Client: My target is CRISPR-associated endoribonuclease Cas2 1 from Pyrobaculum aerophilum: MIWLAVYDIEDDGERAKASAILQAWGFVRVQRSFYVGRMPRGKAADLLKILQRHVKSGHIALIPITDELLAKALELGRPPYAPLKPPKYAQIYVV

My starting design is an 84-residue minibinder: SRARRAKQMAFALHQWISDNAGKFSKEDREEFEKIFQKFKKIREMSEKEQDRLLSELRDYAKRVGKRNEEFYVFYEAAAHHFLN

How does it sit on the target?

Consultant: All structures and outcomes here come from computation, not measurement. The binder rests mainly on its fourth helix. Its E69 forms a salt bridge with target K17, E70 lies against target A16, and V73 meets target K17, I21 and H54. Binder F74 covers target A20, Q23 and A24, while A77 touches target I21 and makes a backbone hydrogen bond to target W25. Binder H80 and H81 also meet W25, with H80 reaching target I50. From the first helix, R4 touches target V95 and W16 touches target Q23.

Client: What do the binder substitutions R4K/R5G/E69I do?

Consultant: They are predicted to impair binding severely, and no reliable pose emerges. Isoleucine cannot keep the salt bridge from binder E69 to target K17, and glycine may loosen the first helix. Either could contribute.

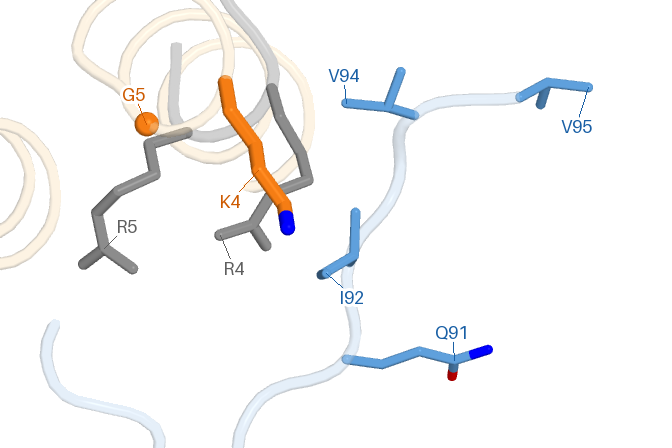
R4K and R5G near target Q91, I92, V94 and V95, with old side chains gray, new ones orange and target residues blue. The close-ups each come from a single predicted structure, whose polar contacts are dashed; the discussion ignores those that don't recur across predictions.

Client: How does R43K/H81R/F82M fare?

Consultant: This trial is predicted to impair binding. Binder R81 still lies against target W25 and adds a hydrogen bond to the backbone of target A24, while binder N84 gains a backbone hydrogen bond to target K43. Binder positions 43 and 82 lose only faint contacts with target V95 and A24, so the contacts do not readily explain the decline.

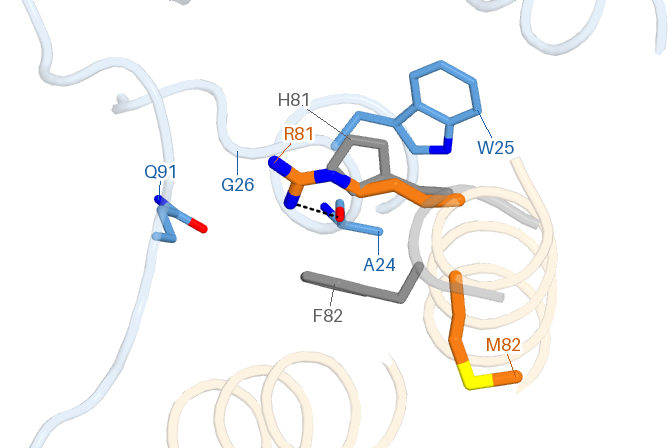
H81R and F82M beside target A24, W25, G26 and Q91.

Client: And R4Y/F74K/A77W?

Consultant: Binding is predicted to be greatly impaired, with no dependable placement of the binder. Lysine puts a charge where binder F74 covers target A20 and A24, and tryptophan needs far more room than A77 occupies against target I21. Both are plausible causes.

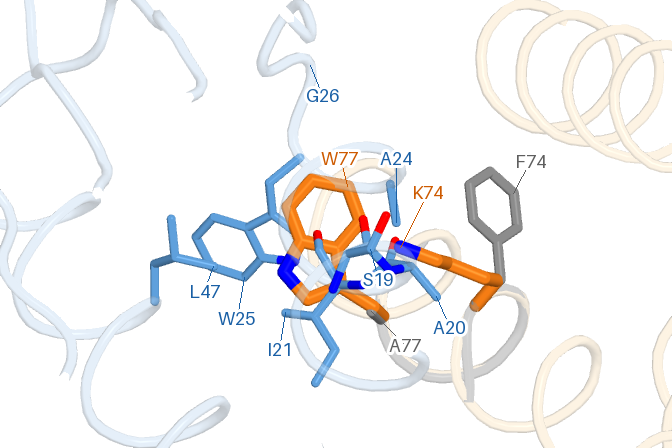
A77W and F74K laid onto the earlier pose, near target A20, I21, A24 and W25.

Client: What about W16S/H80I/H81M?

Consultant: These substitutions are predicted to impair binding. Binder I80 keeps the contacts with target W25 and I50, and M81 holds W25 while reaching target I92. Serine at binder position 16, however, loses the tryptophan's contact with target Q23, which may outweigh that gain.

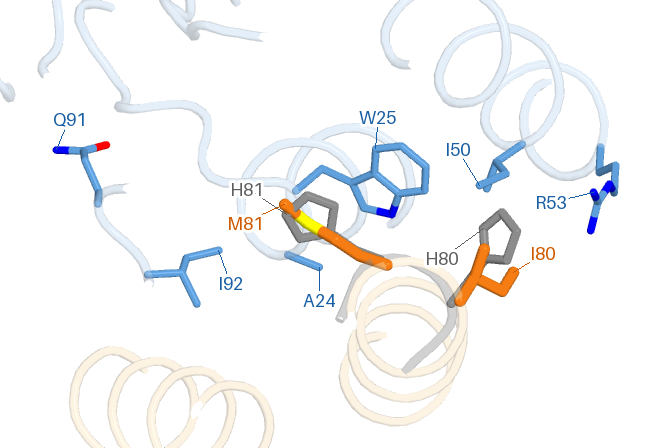
H81M and H80I with target W25, I50 and I92.

Client: What happens with H14R/R43E/E69K?

Consultant: The set is predicted to impair binding sharply, leaving the pose uncertain. Binder H14 and R43 have little or no target contact to lose. E69K turns the salt bridge partner of target K17 into a like charge, so repulsion is a reasonable suspect.

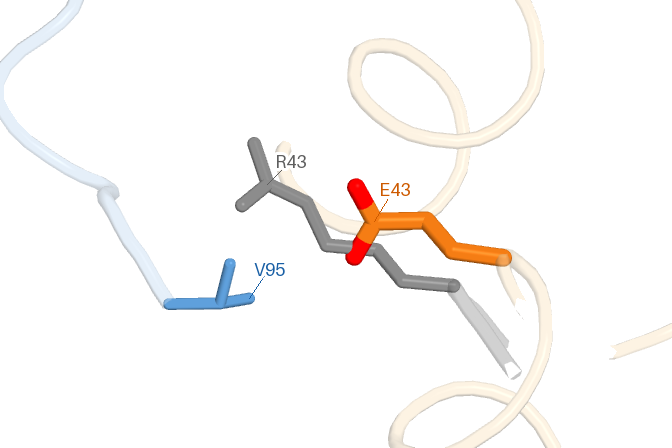
R43E near target V95.

Client: How about R4M/A77M/A78G?

Consultant: This too is predicted to impair binding severely, without a trustworthy pose. Methionine may crowd the spot where binder A77 meets target I21 and W25. Binder A78 only grazes target A24, but glycine there could destabilize the main binding helix.

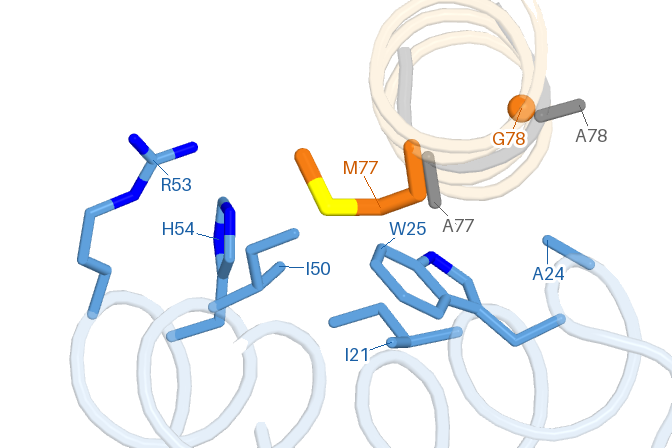
A77M and A78G near target I21, A24, W25 and I50.

Client: What does R4L/H80L/H81N give?

Consultant: It is predicted to improve binding, and replaces the starting design as the incumbent, the design that later trials build on and are compared with. Binder N81 stays against target W25 and adds hydrogen bonds to target K43 and the A24 backbone, as suits an amide that both donates and accepts. Binder L80 keeps target I50 but leaves W25, and L4 lets go of target V95. A hydrophobic side chain beside a polar one may suit this patch, though no substitution can be credited alone.

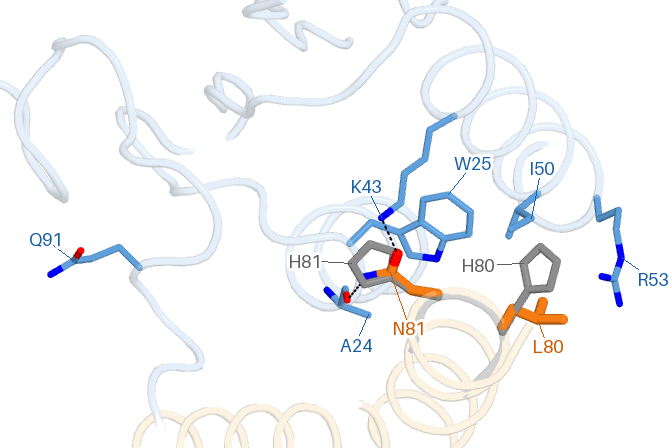
H81N and H80L with target A24, W25, K43 and I50.

Client: What does A12F/F82V do to that incumbent?

Consultant: It is predicted to impair binding greatly. Binder position 12 goes from grazing target Y93 to resting on target I92, V82 loses a faint contact with target A24, and binder R5 no longer sits near the like charge of target K43. These contacts do not explain the loss; the binder's own packing may suffer.

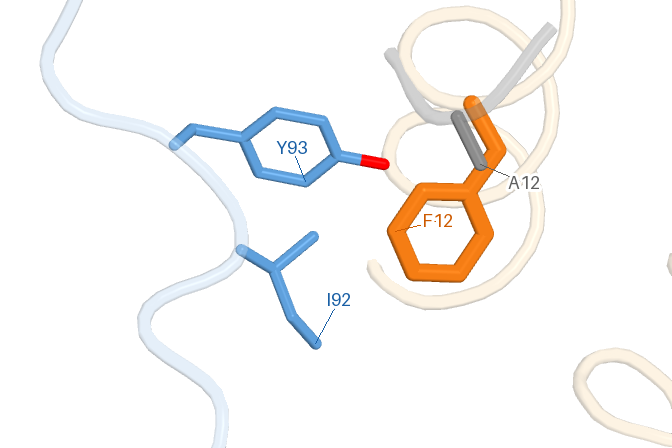
A12F beside target I92 and Y93.

Client: And E69D/E70R/F74Y?

Consultant: A large impairment of binding is predicted. Binder D69 keeps the salt bridge with target K17 but loses its packing there. R70 still meets target A16, Y74 covers the same residues as phenylalanine, and binder W16 gains a hydrogen bond to target Q23. So little is lost that the cause is unclear: perhaps the shorter acid, a positive charge near K17, or a hydroxyl on a largely nonpolar patch.

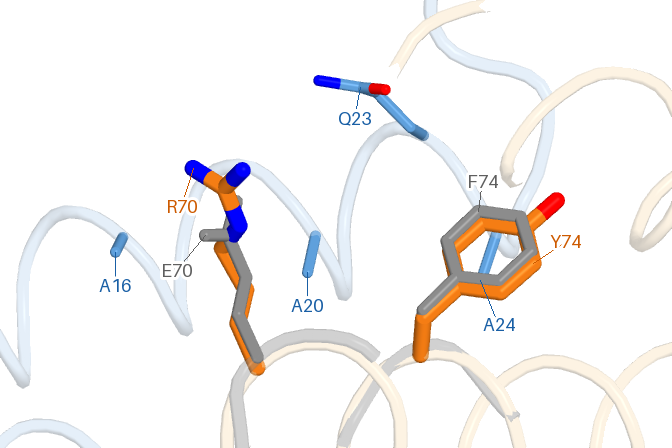
F74Y and E70R with target A16, A20, Q23 and A24.

Client: What comes of D51E/E70L?

Consultant: This pair is predicted to improve binding, and both substitutions join the incumbent. Where binder E70 touches only target A16, leucine spreads across A16, K17 and A20, plausibly suiting the alanine methyl groups and the lysine's hydrocarbon stem. Binder K7 also gains a hydrogen bond to the backbone of target V95, and W16 gains contact with target A20. Binder position 51 has no lasting target contact before or after, so leucine is the likelier contributor, though it is not isolated.

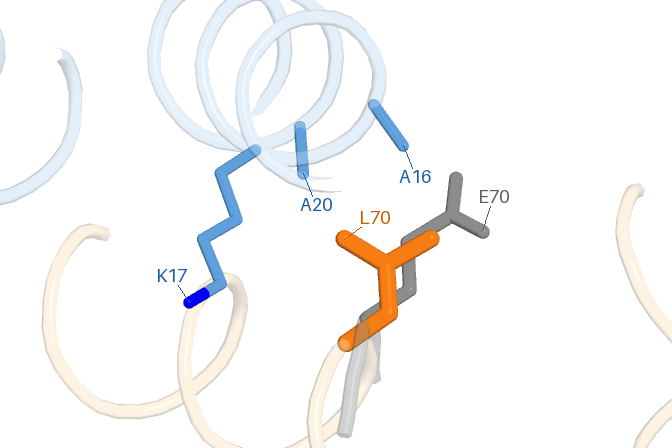
E70L with target A16, K17 and A20.

Client: How does K7Y/L70W compare?

Consultant: It is predicted to impair binding heavily. Binder W70 touches target A16 and bonds to its backbone, but gives up K17 and A20. Binder Y7 still touches target V95, yet loses the hydrogen bond there and the contact with V94. Both aromatic rings apparently fit less well than the chains they replace.

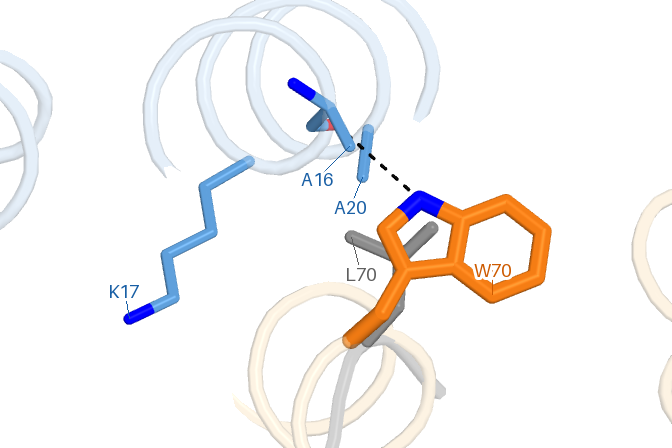
L70W with target A16, K17 and A20.

Client: What about Q8W/F74T?

Consultant: Binding is predicted to be strongly impaired. Binder T74 only brushes target A20 and A24, where phenylalanine covers both and Q23. Binder L70 also loses target A20, and K7 its hydrogen bond. W8 turns a faint contact into packing against target I92 and V95, but that seemingly cannot compensate for the thinner central interface.

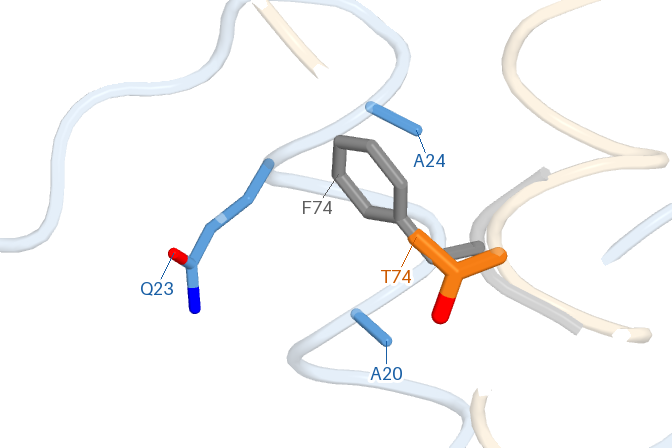
F74T near target A20, Q23 and A24.

Client: And F11R/N81R?

Consultant: Predicted binding is essentially unchanged, so the incumbent stays. Binder R81 keeps the contact with target W25 and the hydrogen bond to the A24 backbone, but not the bond to target K43. Binder position 11 loses a glancing contact with target V94, and K7 its bond to V95. This suggests that neither lost hydrogen bond is indispensable.

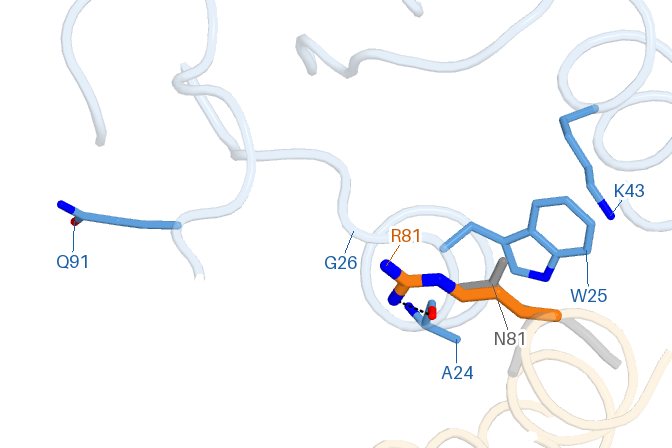
N81R with target A24, W25 and K43.

Client: What does R43K/A77L/F82S do?

Consultant: It is predicted to impair binding severely, and the binder finds no convincing position. Binder R43 and F82 hardly reach the target, whereas A77 sits directly against target I21 and W25. Leucine may be too bulky there, like tryptophan and methionine, although losing the F82 ring could also matter.

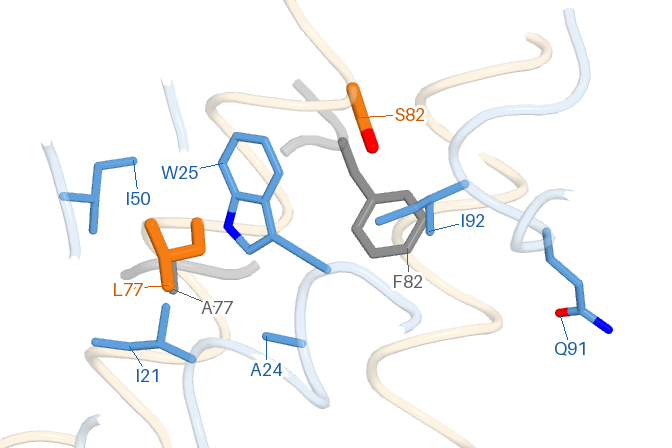
A77L and F82S near target I21, A24, W25 and I92.

Client: How does F11M/E69Y/A77V turn out?

Consultant: The trial is predicted to impair binding greatly, again with no reliable pose. Tyrosine removes the charge that pairs with target K17. Valine, branched and less comfortable in a helix than alanine, adds bulk against target I21. These effects cannot be separated from each other or from F11M.

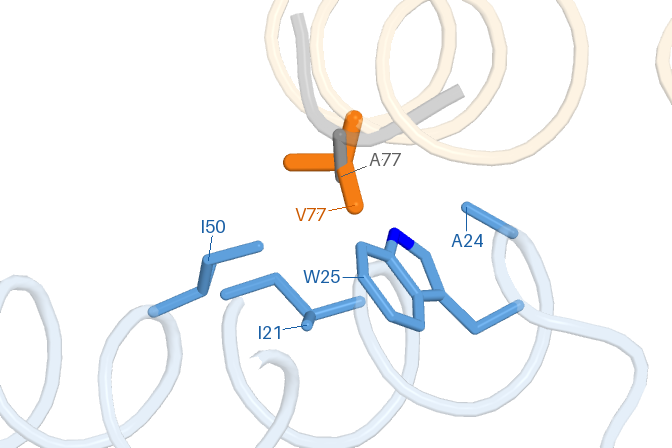
A77V near target I21, A24, W25 and I50.

Client: What about K7T/R43W/F74T?

Consultant: These are predicted to impair binding sharply. Binder T7 loses the lysine's hold on target V94 and V95, and W43 merely skims V95, as arginine does. Binder T74 again scarcely reaches target A20 and A24, so two separate patches probably weaken together.

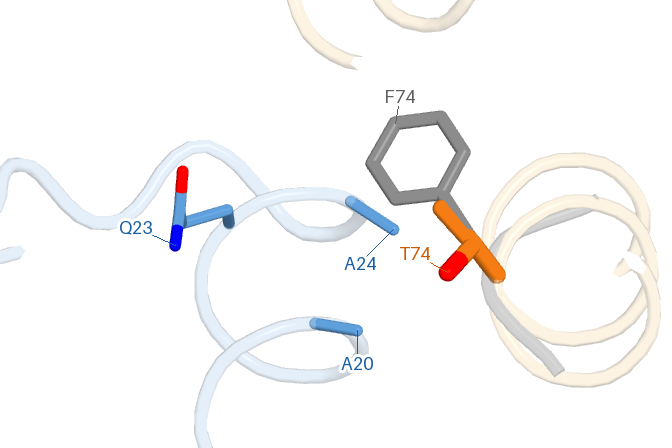
F74T beside target A20, Q23 and A24.

Client: And V73I/F74L?

Consultant: The pair is predicted to impair binding strongly. Binder I73 retains target K17, I21 and H54, while L74 keeps target A20 and A24 but loses Q23. Elsewhere, binder E69 loses its salt bridge, K7 its hydrogen bond and W16 its contact with target A20. Even conservative changes at the center may shift how the whole binder sits.

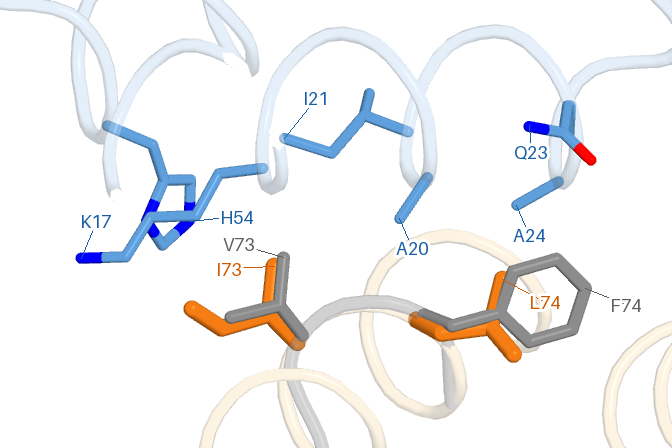
V73I and F74L with target K17, A20, I21, Q23, A24 and H54.

Client: Which design comes out best overall?

Consultant: The incumbent carrying R4L/D51E/E70L/H80L/H81N, which has a confidently modelled interface and is predicted to improve binding greatly over the start. Its sequence is: SRALRAKQMAFALHQWISDNAGKFSKEDREEFEKIFQKFKKIREMSEKEQERLLSELRDYAKRVGKRNELFYVFYEAAALNFLN

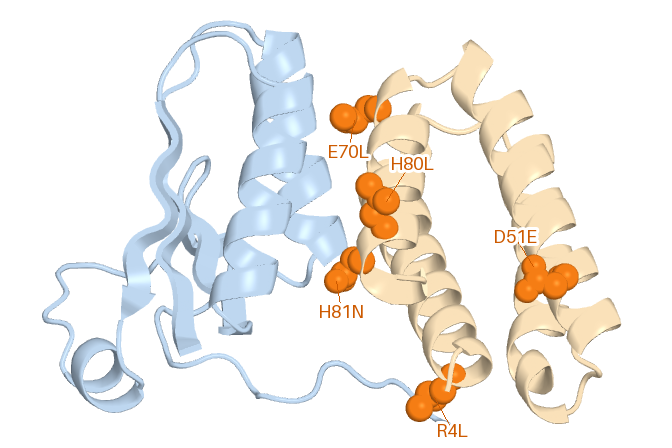
The whole final complex, with the target pale blue, the binder pale orange and side chains that differ from the start as orange spheres.

Client: So what does this target want from a binder?

Consultant: The predictions favor a helix with a closely fitted hydrophobic face. On the binder, that means leucine at 70 across target A16, K17 and A20, valine at 73 against target I21 and H54, phenylalanine at 74 over target A20, Q23 and A24, a small alanine at 77, and leucine at 80 against target I50.

They also favor polar groups at both ends of that face: glutamate at 69 to pair with target K17, and a hydrogen bond donor such as asparagine at 81 that lies against target W25 and reaches the A24 backbone. Binder K7 and W16 add support from the first helix.

Because every trial combines substitutions, the cautions are inferences. The predictions argue against enlarging binder A77, replacing F74 or F82, removing or reversing the charge at 69, putting arginine or tryptophan at 70, and introducing glycine into the helices.